Designing a nanobody against a NIPSNAP domain

The target is a NIPSNAP domain-containing protein from Actinomycetes, possibly a single domain of it.

Target sequence: MIAELRFYTITPGHTQALLDQFTNTSLPLFAKHGIAAGGPWLRRLTKGEQLVYLLEFADEDDRQRRWTAFREDPEWREVVASGAGQVPHVAGSEIVELIR

The site spans helices, which present Glu60, Gln64, Trp67, Arg71 and Arg77, and strands, which present Arg6, Tyr8 and Ser93. The binder is a nanobody of 124 residues, numbered sequentially along its chain.

Starting sequence: DVQLVESGGGLVQPGGSLRLSCAYSGSTYSNLDVDWYRQAPGKERELVAGIYYFRTKYADSTNYADSVKGRFTISRDSAKNTVYLQMNSLKPEDTAVYYCNASGEDTFFFGGYWGQGTQVTVSS

Predicted starting complex, target first:
């Protein structure tokens, strides 16, 4: 089993917009593609916030297969295209991979 | 932070060729997934081609919009962190600003990183 603990540094002033996108768009797409998701949580820092969430996959082949399907989804591609030219909600990211 | 720089655009006659480059830097992942998009004046931005790295197969996979199949070729030079779009048999309809979008495992949720674009003009 592979788990990904994901930390997204939130662009200042974008916390609610990122939470809305995660809840209304990302979580439904994760569910559509059979990607088990935990969270979201907010992590408070001295200066700013991070969105934290967890994804789970059975193994490396499962992760690659599900990410490939997610990346190719027309719904997701439309989200990507619509974000062009806008200030991103996420200023940086970190992934911690956990293996059992 | 990942940065993307597109280059290679310009003015070319119908039937001509151009090679666009998308150089990326600042990534902890050497083989990002890269898409080329284009946007003509007054139109929505559209996917042109993509190149995606499959770690389990140690190989790239490619995808093309129907309008460019057989004319455009996407490729990667991993040593230079650069993705190329070779555009042959150019038509006036290919006139647009071309953008690269790069994503990897760390960028999936927020739609990746965008370059500033490079203009391609196909005109007599």
């Amino acid at each position: 089993m592979i788990a990904e603990l994901r930390f997204y540094t939130i662009t200042p002033g974008h916390t609610q917009a990122l939470l809305d996108q995660f809840t209304n768009t990302s979580l439904p797409l994760f569910a559509k593609h059979g990607i088990a998701a935990g969270g979201p949580w907010l992590r408070r820092l001295t200066k700013g916030e991070q969105l934290v969430y967890l994804l789970e996959f059975a193994d490396e082949d499962d992760r690659q297969r599900r990410w490939t399907a997610f990346r190719e989804d027309p719904e997701w591609r439309e989200v990507v295209a619509s974000g062009a030219g806008q200030v991103p909600h996420v200023a940086g990211s970190e992934i911690v991979e956990l293996i059992r | 932070d990942v940065q993307l720089v597109e280059s290679g655009g310009g003015l070319v006659q119908p039937g001509g060729s151009l090679r666009l480059s998308c150089a990326y830097s600042g990534s902890t992942y050497s083989n990002l997934d890269v898409d080329w998009y284009r946007q003509a004046p007054g139109k929505e931005r559209e996917l042109v081609a993509g190149i995606y790295y499959f770690r389990t197969k140690y190989a790239d996979s490619t995808n093309y919009a129907d309008s460019v199949k057989g004319r455009f070729t996407i490729s990667r030079d991993s040593a230079k962190n650069t993705v190329y779009l070779q555009m042959n048999s150019l038509k006036p309809e290919d006139t647009a600003v071309y953008y690269c979008n790069a994503s990897g495992e760390d960028t999936f949720f927020f739609g990746g990183y965008w370059g500033q674009g490079t203009q391609v003009t196909v005109s007599s």

All structures and binding outcomes here are computed predictions, not measurements. Each candidate is compared with the parent sequence, the best design so far. Changed residues belong to the binder, and their partners to the target.

The first candidate is Tyr52Glu, in CDR2, where tyrosine rests against Arg71 and hydrogen-bonds to Arg77. The change is predicted to strengthen binding. Glutamate stays against Arg71 and hydrogen-bonds to Gln64 and Thr68, while the binder's Asp35 gains a salt bridge to Arg71. These polar contacts probably outweigh the nearby like charge of target Glu72. This becomes the parent sequence.

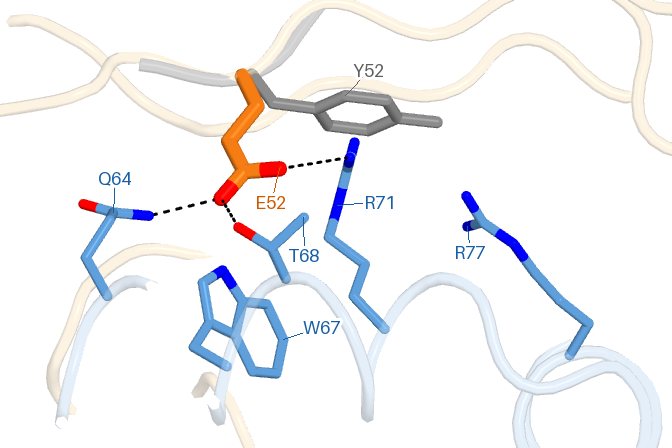
Tyr52Glu, old side chain gray and new orange, with target residues including Gln64, Thr68 and Arg71 in blue. Throughout, dashed lines are the polar contacts of just the one model drawn; the text follows the consensus of the predictions, so the two can differ.

Phe109Pro alters a CDR3 residue now lying against Arg6, Phe30, Leu55, Trp67 and Phe70. The predicted effect is neutral, and the parent sequence stays. Proline keeps Phe30 and Phe70 and meets Tyr8, Ser26 and Tyr53, so a smaller nonpolar ring seems adequate in this aromatic pocket.

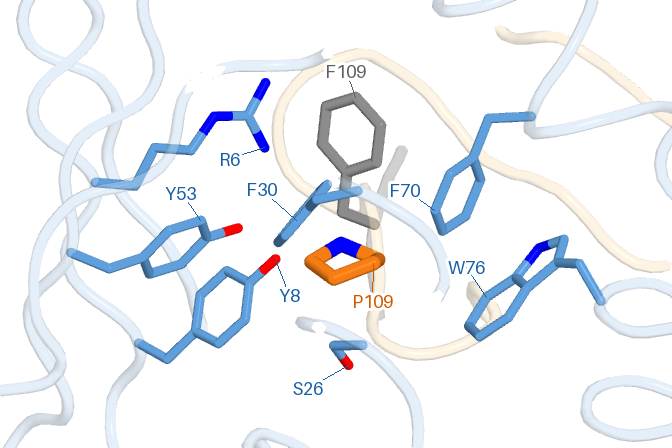
Phe109Pro with target Tyr8, Phe30, Tyr53 and Phe70.

Phe109Leu replaces the same pocket-filling ring with a branched chain. It is predicted to be harmless but is not kept. Leucine contacts Tyr8, Phe22, Phe30 and Tyr53, and its backbone hydrogen-bonds to Gln21. The pocket apparently accepts several hydrophobic shapes.

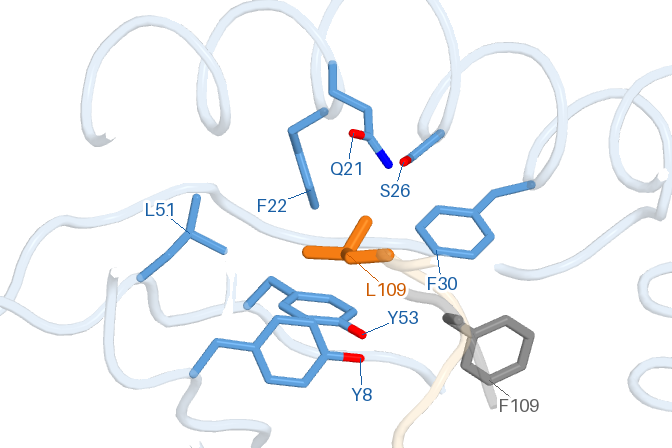
Phe109Leu with target Tyr8, Phe22, Phe30 and Tyr53.

In CDR1, Asp33Trp replaces an aspartate that hydrogen-bonds to Trp67 and touches Arg71. This candidate is far inferior by the score and is dropped. Tryptophan touches both residues but lacks the hydrogen bond, and the binder's Glu52 loses Gln64 and Arg71. The bulky ring may disturb the surrounding polar network.

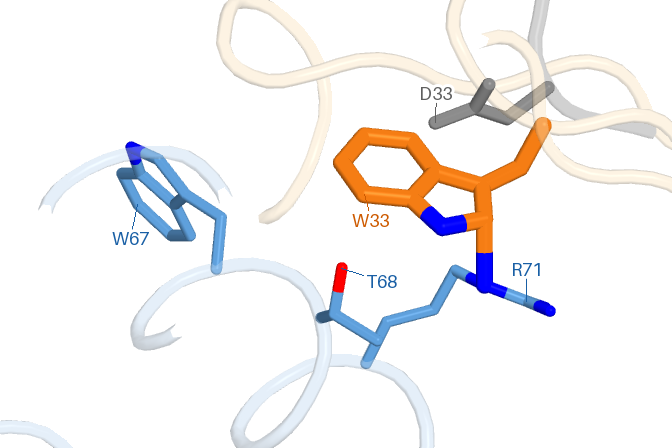
Asp33Trp with target Trp67, Thr68 and Arg71.

Nearby, Asp35Trp changes the residue that forms salt bridges with Arg71 and Arg77. It is predicted to weaken binding greatly and is discarded. The model cannot place the binder reliably, so new contacts are unknown. Losing a negative charge between these arginines is a plausible cause, as is the added bulk.

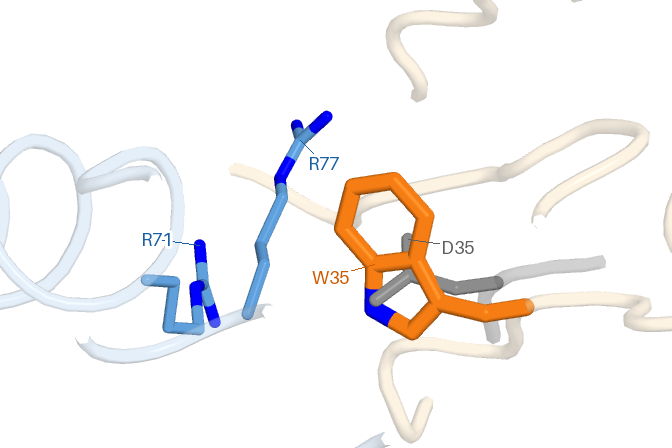
Asp35Trp with target Arg71 and Arg77.

Phe54Met+Thr56Leu changes CDR2 residues that lean on Gln64 and Glu60, respectively. The pair is predicted to leave binding about the same and is not adopted. Methionine keeps Gln64, and leucine reaches Asp61 as well as Glu60. Nonpolar contact may offer little on so polar a surface.

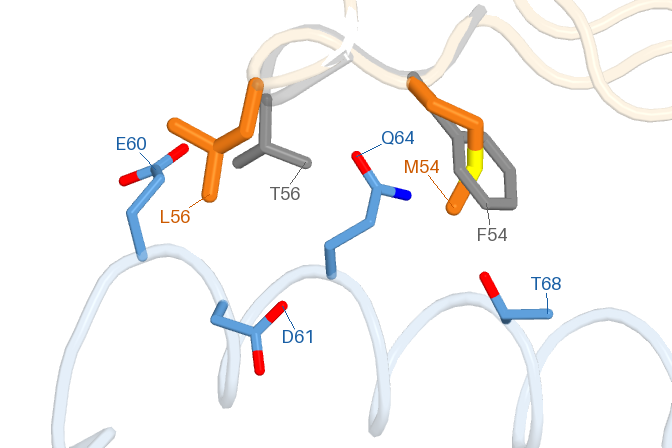
Phe54Met+Thr56Leu with target Glu60, Asp61 and Gln64.

Phe109Gln returns to the ring that sits among Phe30, Trp67 and Phe70. The predicted effect is negative, so phenylalanine remains. Glutamine contacts Tyr8 and Phe30 and hydrogen-bonds to Ser26 and, through its backbone, Gln21. Since proline and leucine are tolerated, the likely cost is burying a polar amide.

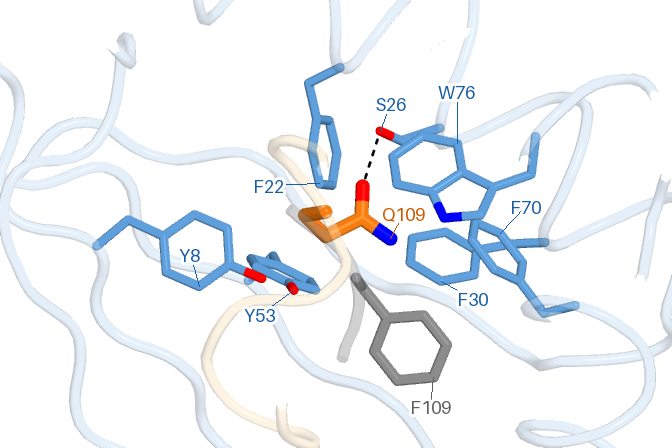
Phe109Gln with target Tyr8, Ser26, Phe30 and Phe70.

Asp33Gln puts a longer, neutral side chain in place of the aspartate beside Trp67 and Arg71. It is predicted to be very harmful and is set aside. No dependable binding arrangement emerges. Taken with the tryptophan result, this suggests that the position needs shortness, negative charge or both.

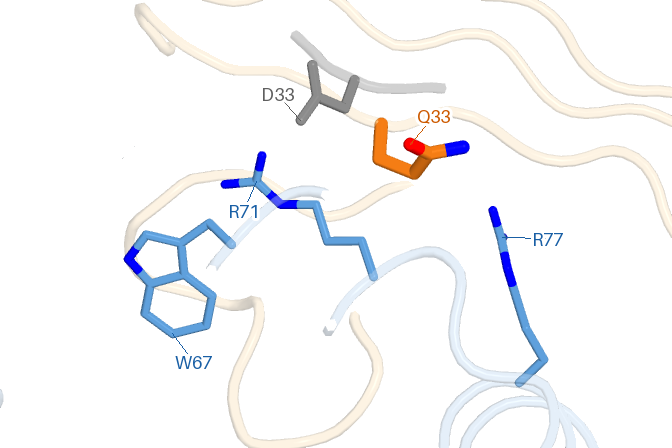
Asp33Gln with target Trp67, Arg71 and Arg77.

Phe108Met, in CDR3, exchanges a ring resting on Trp67 for a flexible chain. By the score the candidate is level with the parent sequence, which stays. Methionine also rests on Trp67, so this contact does not appear to need an aromatic side chain.

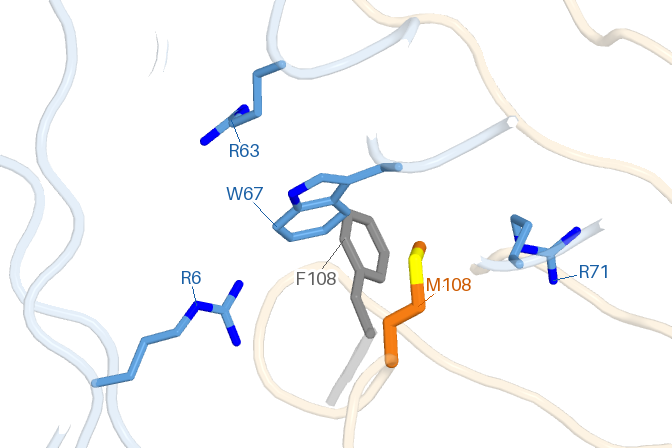
Phe108Met with target Arg6, Arg63 and Trp67.

Arg55Tyr changes a CDR2 arginine that forms a salt bridge with Glu60 while lying near the like charge of Arg63. It is predicted to diminish binding, and arginine is retained. Position 55 now makes only a backbone hydrogen bond to Gln64. The salt bridge is presumably worth more than relief from the repulsion.

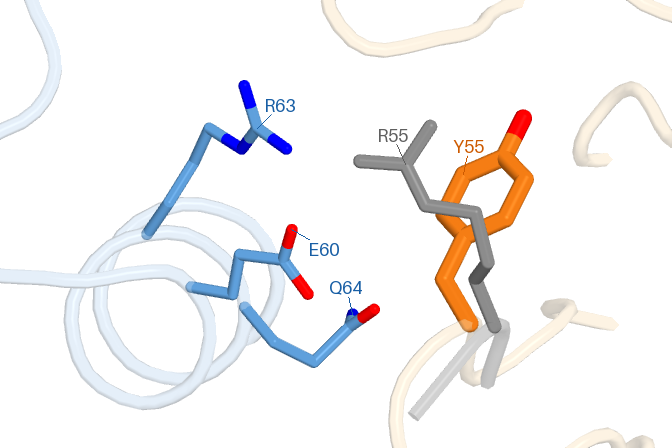
Arg55Tyr with target Glu60, Arg63 and Gln64.

Glu52Ser+Phe54Leu alters both the glutamate that contacts Gln64, Thr68 and Arg71 near Glu72, and the ring against Gln64. Together the changes are predicted to boost binding, giving a new parent sequence. Serine hydrogen-bonds to Arg71 and Glu72, leucine keeps Gln64, and the binder's framework Tyr37 gains Ala81 and a hydrogen bond to the Arg77 backbone. Removing the repulsion with Glu72 may help, but neither change is tested alone.

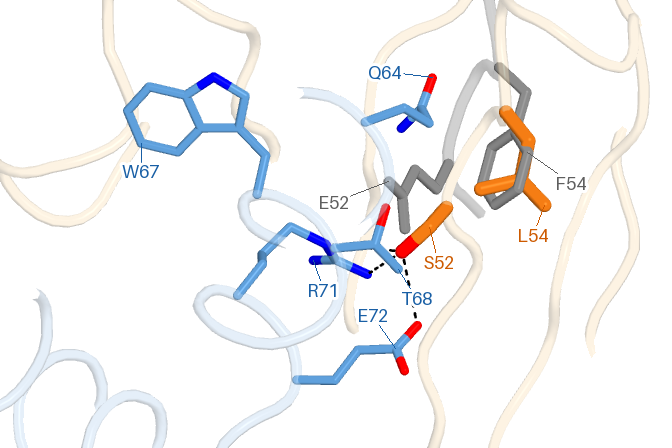
Glu52Ser+Phe54Leu with target Gln64, Arg71 and Glu72.

Gly50Glu adds a side chain in CDR2 where glycine only grazes Arg77. The predicted effect is strongly negative, and glycine stays. Glutamate forms a salt bridge with Arg77 but approaches Glu72, while the binder's Tyr37 and Ser52 lose their hydrogen bonds to Arg77 and Glu72, respectively. Crowding and repulsion seem to cost more than the salt bridge returns.

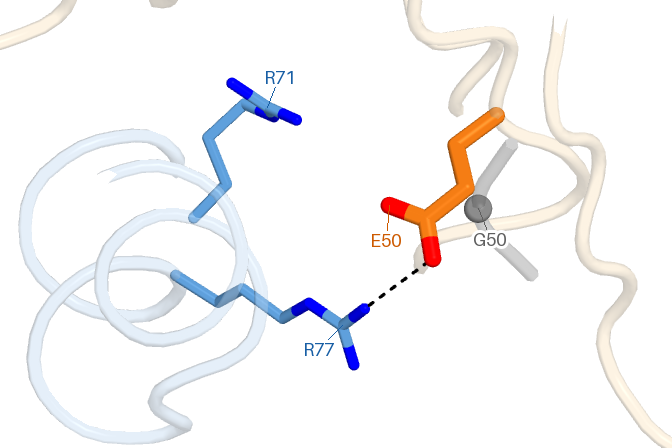
Gly50Glu with target Arg71 and Arg77.

Asn101Ala+Phe108Thr changes CDR3 at an asparagine that just brushes Val80 and at the ring now against Trp67 and Phe70. This pair is predicted to weaken binding sharply and is dropped. The modelled complex is too uncertain to read. Threonine may be too short to cover Trp67, or asparagine may support the loop, and the candidate cannot separate these possibilities.

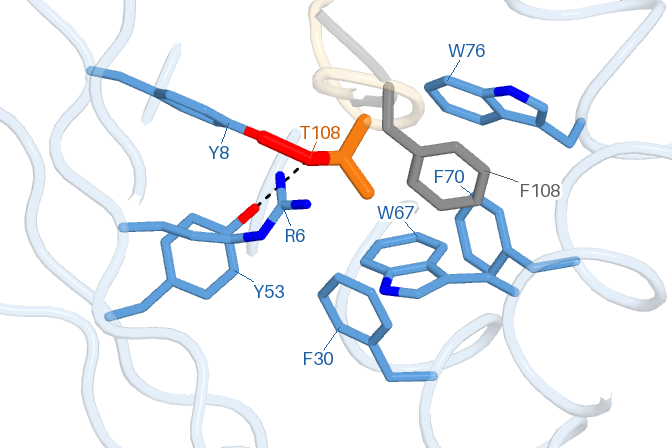
Phe108Thr with target Trp67, Phe70 and neighboring residues.

Gly50Glu+Asp106Gly pairs the change beside Arg77 with one at a CDR3 aspartate whose backbone hydrogen-bonds to Ser93. By the score it is far inferior, and it is not kept. It yields no trustworthy complex. Because Gly50Glu alone is predicted to be very harmful, we learn little about Asp106.

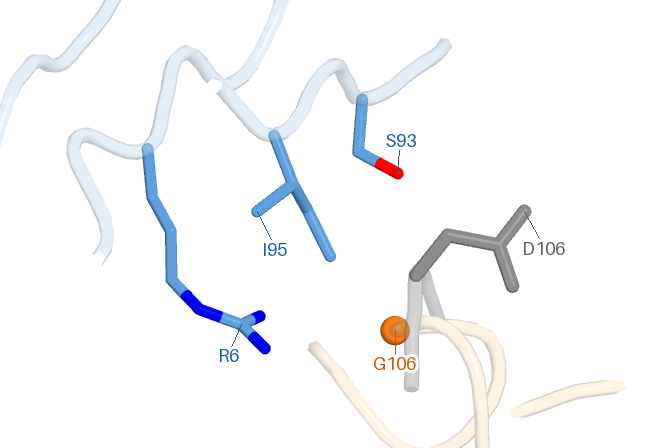
Asp106Gly, laid onto the earlier design's pose, with target Arg6, Ser93 and Ile95.

Phe108Arg puts a long, charged side chain where the ring meets Trp67 and Phe70. The change is predicted to be helpful and joins the parent sequence. Arginine lies against Trp67 despite the like charge of nearby Arg6. The binder's Asp33 regains its hydrogen bond to Trp67, although it loses a salt bridge to Arg71 and the binder's Ser52 loses its hydrogen bonds. A cation–π interaction with tryptophan could contribute, but the contacts do not clearly explain the gain.

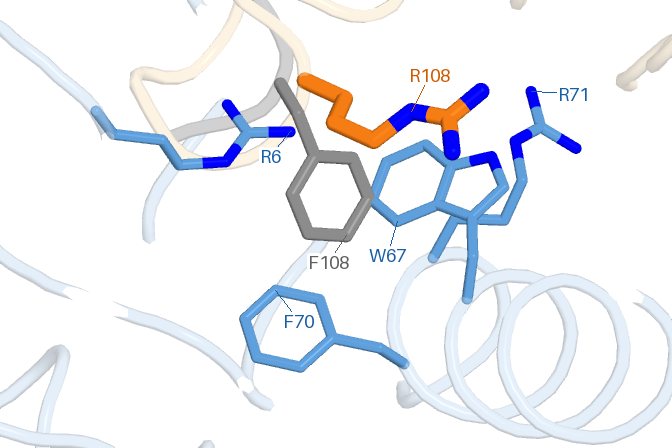
Phe108Arg with target Arg6, Trp67 and Phe70.

Thr56Ser removes a methyl group from a residue that now touches Glu60, Asp61 and Gln64 and hydrogen-bonds to Gln64 by side chain and backbone. The predicted effect is negative, so threonine stays. Serine keeps only side-chain hydrogen bonding to Gln64, and the binder's Leu54 loses contact with that residue. Since leucine is tolerated at position 56 in an earlier pair, some nonpolar bulk probably helps seat the loop.

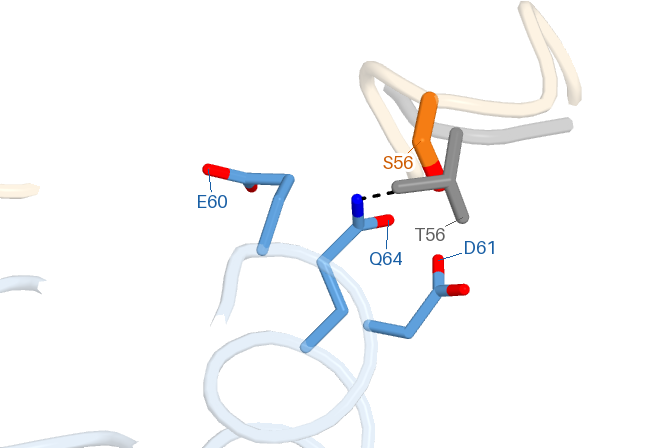
Thr56Ser with target Glu60, Asp61 and Gln64.

The best design overall carries Tyr52Ser+Phe54Leu+Phe108Arg. It is far superior to the start by the score, and its interface is predicted with confidence.

Final sequence: DVQLVESGGGLVQPGGSLRLSCAYSGSTYSNLDVDWYRQAPGKERELVAGISYLRTKYADSTNYADSVKGRFTISRDSAKNTVYLQMNSLKPEDTAVYYCNASGEDTRFFGGYWGQGTQVTVSS

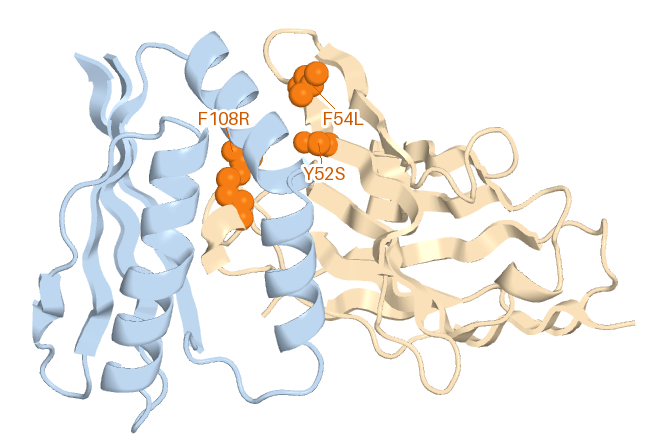
The final complex, target pale blue and binder pale orange, with side chains that differ from the start as orange spheres.

On the helical face, the predictions favor aspartates at binder positions 33 and 35, facing target Trp67, Arg71 and Arg77. They favor glycine over glutamate at 50, and serine at 52 together with leucine at 54. Binder Arg55 supplies a positive charge for target Glu60, and Thr56 combines packing with hydrogen bonds to target Gln64. The binder's Tyr37, Arg45 and Trp114 cover target Val80, Ala81 and Ala84, although these positions are untested.

In CDR3, the predictions favor a long side chain at 108 against target Trp67, with arginine the best of those tried, and a hydrophobic one at 109 in the pocket around target Phe30. They argue against larger neutral residues at 33 or 35, an acid at 50 near target Glu72, loss of the charge at 55, trimming 56 to serine, and a polar amide at 109.